Researcher: The target is a DUF4440 domain-containing protein: MDKHPIEIQIEKADKAIMAEDFDTLLGIYTEDAVLVVEPGRNAKGKESIRAAFEAIAIYFKNGLQVRQNGMEILESGDTALVLANTEVTAPNMPVTERKATYVFNRTANGNWLCSIDNSYGHEIIS

The starting antibody Fv is: VH: QVQLVQSGAEVKKPGSSVKVSCKASGGSMYLTSFSWVRQAPGQGLEYLGWIPLFFGLLKYNEKFKGRVTITADKSTSTAYMELSSLRSEDTAVYYCAREFVDLEKGILEHYWGQGTMVTVSS VL: DVVMTQSPLSLPVTLGQPASISCRSSQSLLHSNGNNSLYWFQQRPGQSPRRLIYKASVRASGVPDRFSGSGSGTDFTLKISRVEAEDVGVYYCMQESITPNTFGQGTKLEIK

Structure prediction before any mutation:
């Protein structure tokens, strides 16, 4: 069975994150997308999302590794909810597993773009 | 303004345990890590261990030489180092240090606490 | 454990002159991504340490540009282009490539 187009977009984003290719990375987001930077702090829009990823790259000292370890896609029309197990690591750091939630929307051109990127799952509930 | 405040000095008997706290104020508790380092009187620095607080709620222990346990509590922004089976040669100043990214400036920050004197004597 | 060897252990310097501290690792600190996980710290008398350099050559926030780090693999150098009175203290290198992290012995810098 072929990969879902959303899965291809997430793989593209992961490769871009690890290569620190933020131009390519931002192409997977909608213009008004929201990224949860951490519980209580969101980045809204591509400019803010770029700044957040630049900070993340600095924290991991340019060594961030990301791998998907399981994904379920719930598609309804032009909206999809994605539940993913994401592994994050860097040199001489432990592997951290995240239960991420993404919302993707299909544009008029048929492309799936991420409108909500929540790598913290239910931890954002205060 | 980011600060690290450690718990106060301790005087302990051989064979007991000590738990030193390190409370952070300001900055991210998610893209952060805490390290513990000690310095015996007149001596150099010795690394004890660290606990990275990556995405999510992590309770992570790193043991050094079998007697060190390092933990953290995100809800109180506090890291802990516990040293068991104390000996006189464990007399030292114990430092915590914190690494995190200032998300506003995009700068990697690294701060040390003020140090906690632990004296082990009979 | 990786042994970090500093040279010299005592460094008297004339105010305004350059200073250089060597740090040698018993094993290579070079990662496949081209980075070296080598740090330099300064401890002024009676104070907590502070980080000067990370990734062998990157200056930490707030560190004057008279401080610079260089080297790769096993041989590393901290340079102070022009020593000032506030530079008195002990300087330590530390590696973070191979667990456990280890410090050098320290180099005491004094104004002569």
């Amino acid at each position: 069975m072929d990969k879902h187009p959303i899965e291809i977009q997430i793989e593209k984003a992961d490769k871009a994150i690890m290569a620190e290719d933020f131009d390519t990375l931002l192409g997977i987001y909608t213009e008004d997308a929201v990224l949860v930077v951490e519980p209580g702090r969101n980045a809204k829009g591509k400019e803010s999302i770029r700044a957040a990823f630049e900070a993340i790259a600095i924290y991991f000292k340019n060594g961030l590794q990301v791998r998907q370890n399981g994904m379920e896609i719930l598609e309804s029309g032009d909206t999809a909810l994605v539940l993913a197990n994401t592994e994050v690591t860097a040199p001489n750091m432990p592997v951290t597993e995240r239960k991420a939630t993404y919302v993707f929307n299909r544009t008029a051109n048929g492309n799936w773009l991420c409108s909500i990127d929540n790598s913290y799952g239910h931890e954002i509930i205060s | 303004q980011v600060q690290l405040v450690q718990s106060g000095a301790e005087v302990k008997k051989p064979g007991s345990s000590v738990k030193v706290s390190c409370k952070a104020s300001g900055g991210s508790m998610y893209l952060t890590s805490f390290s513990w380092v000690r310095q015996a009187p007149g001596q150099g620095l010795e690394y004890l261990g660290w606990i990275p607080l990556f995405f999510g709620l992590l309770k992570y222990n790193e043991k050094f030489k079998g007697r060190v346990t390092i933990t953290a509590d995100k809800s109180t922004s506090t890291a802990y180092m516990e040293l068991s089976s104390l000996r006189s040669e464990d007399t030292a100043v114990y430092y915590c240090a914190r690494e995190f990214v200032d998300l506003e400036k995009g700068i990697l920050e690294h701060y040390w606490g003020q140090g906690t004197m632990v004296t082990v004597s009979s | 454990d990786v042994v970090m060897t500093q040279s010299p252990l005592s460094l008297p310097v004339t105010l305004g002159q350059p200073a250089s501290i060597s740090c040698r690792s018993s094993q290579s600190l070079l990662h496949s991504n081209g980075n070296n996980s080598l740090y330099w710290f300064q401890q002024r008398p009676g104070q907590s340490p502070r980080r000067l350099i990370y990734k062998a050559s990157v200056r930490a926030s707030g560190v004057p540009d008279r401080f610079s780090g260089s080297g790769s693999g096993t041989d590393f150098t901290l340079k102070i282009s022009r020593v000032e009175a506030e530079d008195v203290g002990v300087y330590y290198c530390m590696q973070e490539s191979i667990t456990p992290n280890t410090f050098g012995q320290g180099t005491k810098l004094e104004i002569k």

Modeller: Every structure and outcome discussed here is predicted, and none comes from measurement.

Researcher: Numbering each chain sequentially, with HC for heavy, LC for light and no prefix for the target, what does HC F55P do?

Modeller: HC F55, in CDR-H2, rests against F60, V88, R98 and Y120, and its backbone hydrogen-bonds to R98. The mutation is predicted to be severely damaging, so the starting design remains the incumbent. Proline finds no lasting contact and the pose shifts, with HC F54 now meeting Y120. Proline probably cannot fill this largely hydrophobic patch, and may distort the loop.

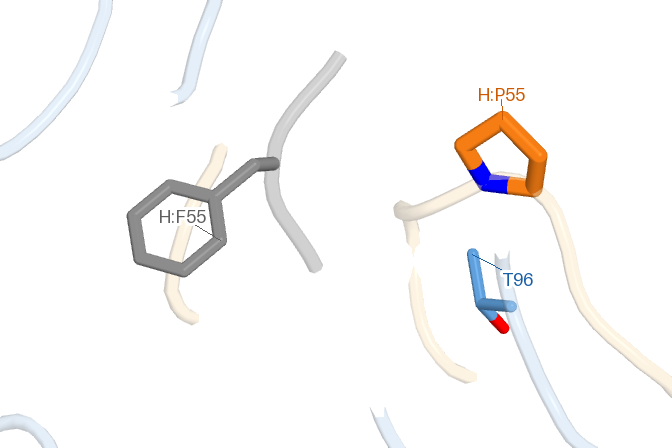
HC F55P near T96, with the old binder overlaid on the new pose, the old side chain gray, the new one orange and the target blue. Each close-up shows one of several predicted models, with close polar atoms joined by dashes; the text counts only contacts that most of the models share.

Researcher: What about HC T32W, in CDR-H1?

Modeller: HC T32 hydrogen-bonds to Y59 through its backbone. With tryptophan the design is less likely to bind, by the model, and the incumbent stays. The bond survives but the pose moves, perhaps to accommodate the bulky ring.

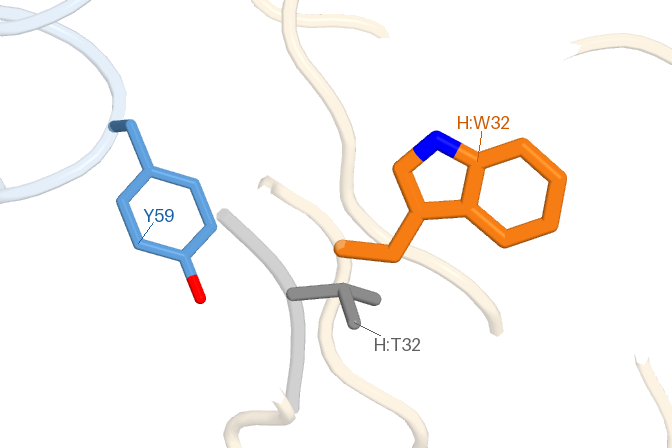
HC T32W beside Y59.

Researcher: How does HC L57H fare?

Modeller: This CDR-H2 leucine only grazes R98 and E123. Histidine is predicted to be tolerated, without a gain, so it is not kept. It lies against P94, while LC Y39 gains a hydrogen bond to K61. Apparently these contacts add little overall.

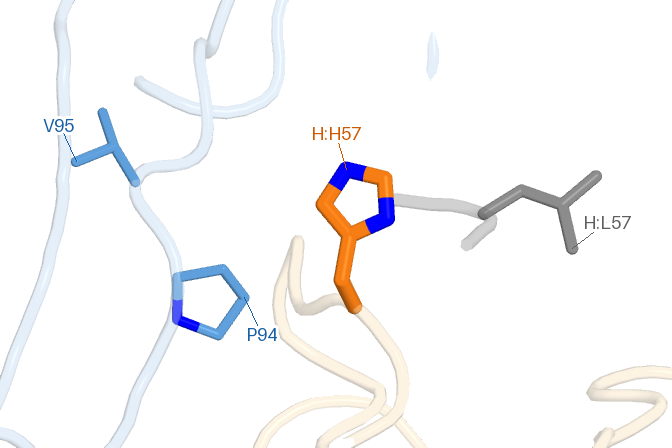
HC L57H with P94 and V95, the old binder overlaid on the new pose.

Researcher: And HC Y30E?

Modeller: HC Y30, in CDR-H1, contacts E38, P39 and Y120 and hydrogen-bonds to E123. The model finds the variant about as likely to bind, and tyrosine stays. Glutamate retains only the E38 contact, suggesting that the tyrosine's other interactions are dispensable.

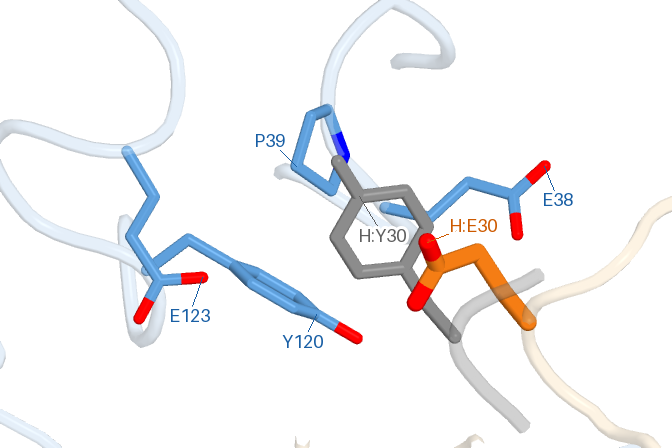
HC Y30E with E38, P39, Y120 and E123.

Researcher: What happens with HC G106L, in CDR-H3?

Modeller: The glycine just brushes I58. Leucine is predicted to be advantageous, and this design becomes the incumbent. The new side chain sits against A55 on a target helix. Elsewhere, HC L31 also reaches A55, LC Y39 hydrogen-bonds to K61, and LC N101 to N92. Covering nonpolar helix surface that glycine leaves open is a plausible reason.

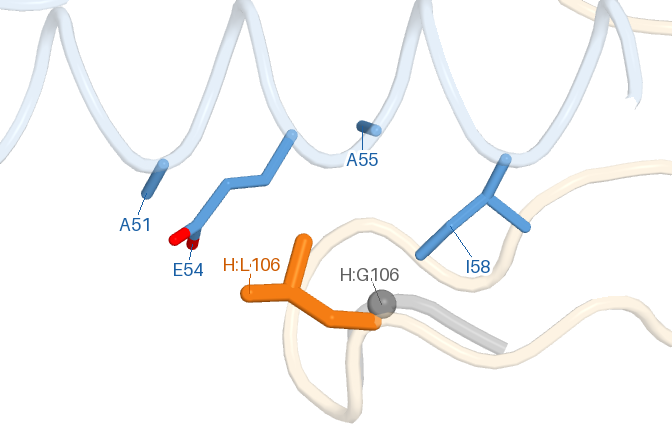
HC G106L with A51, E54, A55 and I58.

Researcher: What does LC N35Y do?

Modeller: LC N35, in CDR-L1, hydrogen-bonds to the backbone of K61. The prediction is essentially unchanged, so the incumbent holds. Tyrosine leans on K61 and P91, which may compensate for the lost bond.

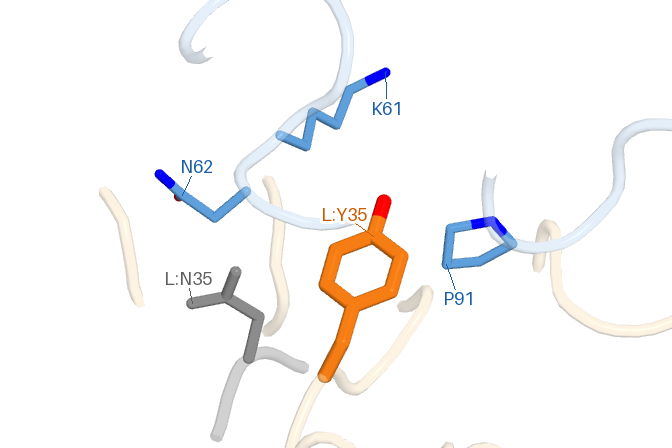
LC N35Y with K61, N62 and P91.

Researcher: How about HC Y30F?

Modeller: In the incumbent, HC Y30 still meets E38, P39 and Y120 and bonds to E123. Removing its hydroxyl is predicted to be neutral, and the mutation is not retained. The ring now lies against V37, E38 and R41, so this position seems to accept several arrangements.

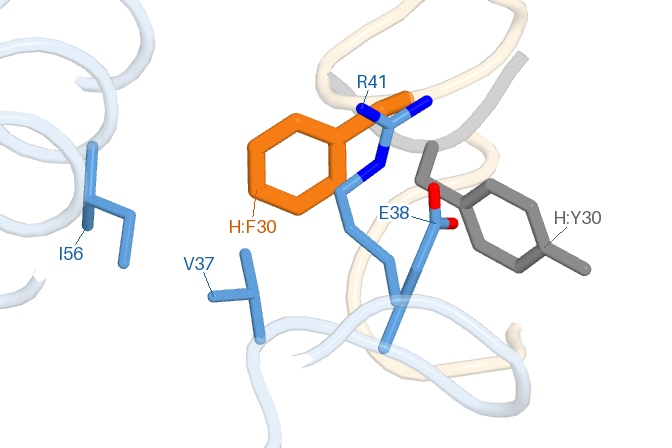
HC Y30F with V37, E38, R41 and I56, the old binder overlaid on the new pose.

Researcher: What comes of the trial with LC Y39S?

Modeller: This CDR-L1 tyrosine hydrogen-bonds to K61. Serine is predicted to be tolerated, leaving the incumbent in place. It makes no stable target contact, and the positive LC R51 now sits near the equally positive K61. The tyrosine's bond appears to matter little.

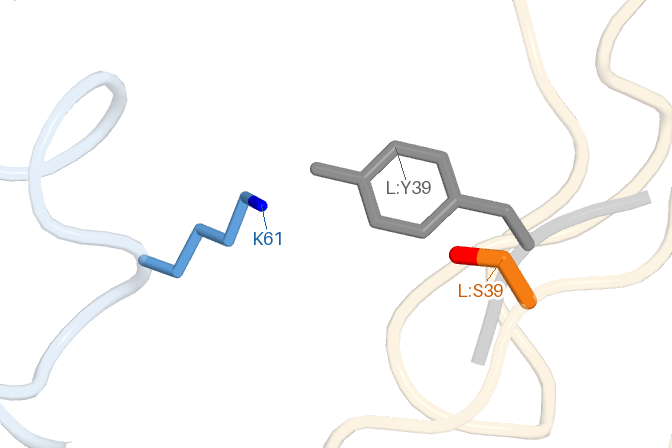
LC Y39S beside K61.

Researcher: And HC F55L?

Modeller: HC F55 at this stage touches F60 and V88. By the model, the leucine variant is more likely to bind, and it becomes the incumbent, with HC G106L retained. Leucine contacts F60, V88 and R98. HC Y30 trades P39 and Y120 for V37 and R41, HC F54 reaches V37, and HC S28 loses its hydrogen bond to E38. Taken with the proline result, this suggests that the patch suits a projecting hydrophobic side chain, with leucine fitting more easily than phenylalanine. The surrounding rearrangements may also contribute.

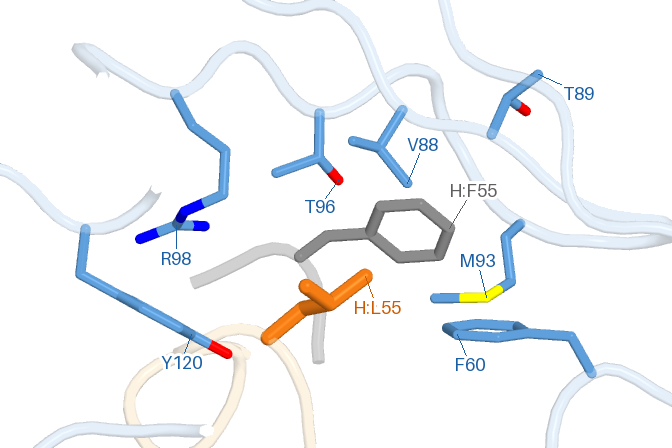
HC F55L with F60, V88, T89, M93, T96, R98 and Y120.

Researcher: What is the effect of HC I107E?

Modeller: This CDR-H3 isoleucine has only marginal contact with I58. Glutamate makes no appreciable predicted difference and is not adopted. It too merely skims I58, so its charge probably stays in solvent.

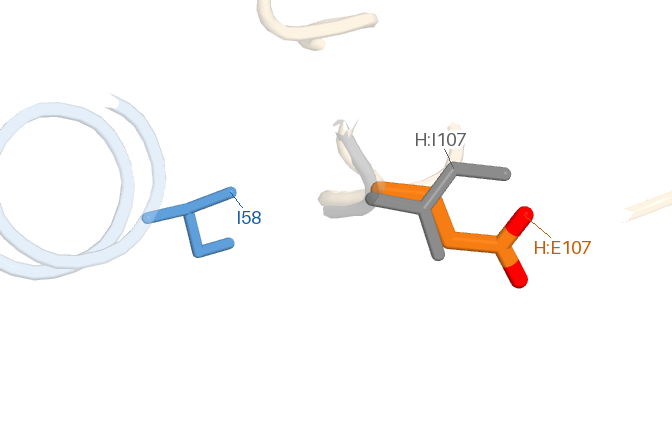
HC I107E beside I58.

Researcher: How does HC P52D, in CDR-H2, turn out?

Modeller: The proline scarcely reaches Y59. Aspartate is predicted to be advantageous and joins both leucine mutations in the incumbent. It hydrogen-bonds to Y59, while HC F54 gains a backbone bond to R98 and LC Y39 settles against K61. HC F54 leaves V37, and salt bridges from HC K74 to E38 and LC E96 to K61 disappear. Giving Y59 a polar partner, together with the new backbone bond, plausibly outweighs those losses.

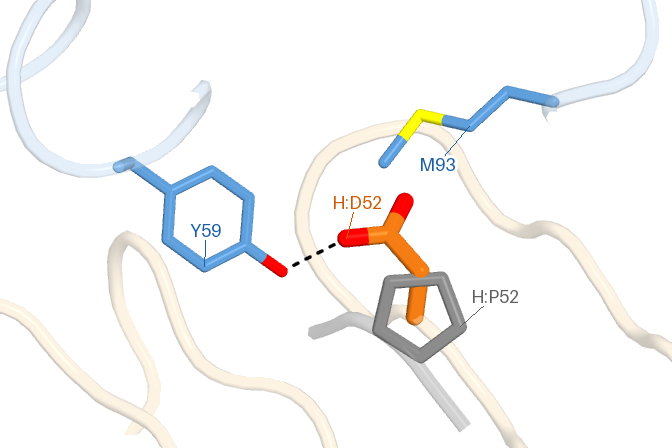
HC P52D with Y59 and M93.

Researcher: What about HC L108E?

Modeller: HC L108, in CDR-H3, lies against I58 and K61. This mutation is predicted to be damaging, so leucine stays. Glutamate forms a salt bridge with K61 but gives up I58. The charge pair probably fails to repay the lost hydrophobic contact and the cost of stripping water from a carboxylate.

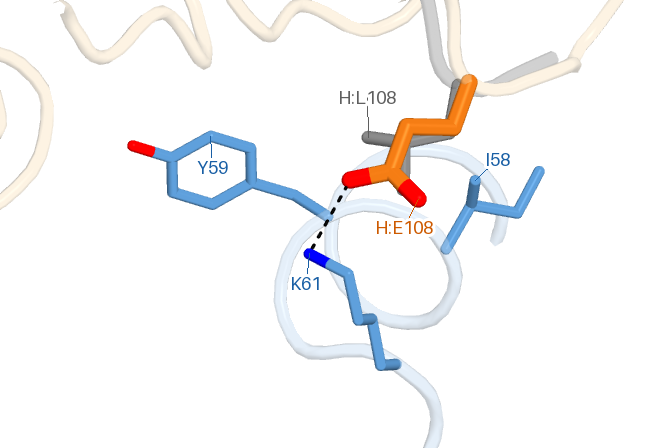
HC L108E with I58, Y59 and K61.

Researcher: And the trial with HC T32D?

Modeller: HC T32 still has its backbone bond to Y59. Binding is about equally likely with aspartate, by the model, and the incumbent stands. The bond persists, as it does with tryptophan, which suggests that side-chain size matters more here than charge.

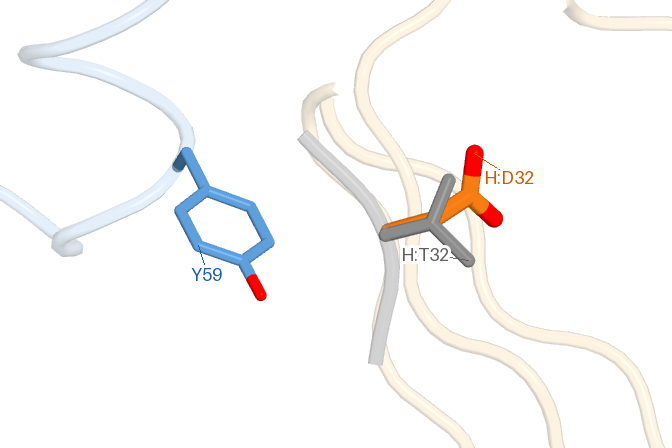
HC T32D beside Y59.

Researcher: What does LC N35D change?

Modeller: The asparagine bonds to the K61 backbone. Aspartate is predicted to be tolerated but is not carried forward. It makes only glancing contact with K61 and N62, while LC K55 picks up a bond to the K61 backbone, possibly standing in for the lost one.

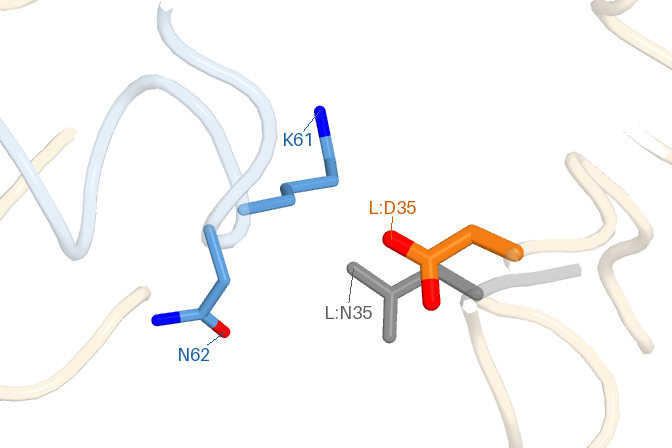
LC N35D with K61 and N62.

Researcher: Which design ranks highest overall?

Modeller: The one combining HC G106L, HC F55L and HC P52D. By the model it is far more likely to bind than the start, and its interface is predicted with confidence. Its sequence is: VH: QVQLVQSGAEVKKPGSSVKVSCKASGGSMYLTSFSWVRQAPGQGLEYLGWIDLFLGLLKYNEKFKGRVTITADKSTSTAYMELSSLRSEDTAVYYCAREFVDLEKLILEHYWGQGTMVTVSS VL: DVVMTQSPLSLPVTLGQPASISCRSSQSLLHSNGNNSLYWFQQRPGQSPRRLIYKASVRASGVPDRFSGSGSGTDFTLKISRVEAEDVGVYYCMQESITPNTFGQGTKLEIK

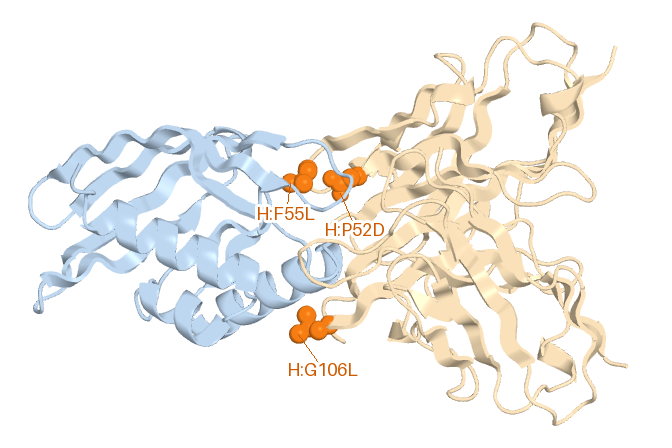
The whole final complex, with the target pale blue, the binder pale orange and side chains that differ from the start as orange spheres.

Researcher: What does this target want from a binder?

Modeller: The predictions favor hydrophobic cover for the helical surface around A55, I58 and Y59, supplied by HC L31, HC V101, HC L106 and HC L108. Beside it, HC F54 and HC L55 cover F60, with the leucine extending to V88. The trials support leucine at HC 55, HC 106 and HC 108, and a short hydrogen-bond acceptor, aspartate, at HC 52 facing Y59.

Polar contacts complete the modelled interface: HC E99 pairs with K61, LC K55 bonds to N62, and LC T99 to N92, though no trial tests these. HC 30, HC 57, HC 107, LC 35 and LC 39 accept the replacements tried, with no predicted gain. The predictions argue against proline at HC 55, a bulky ring at HC 32, and exchanging the hydrophobic contact at HC 108 for a salt bridge.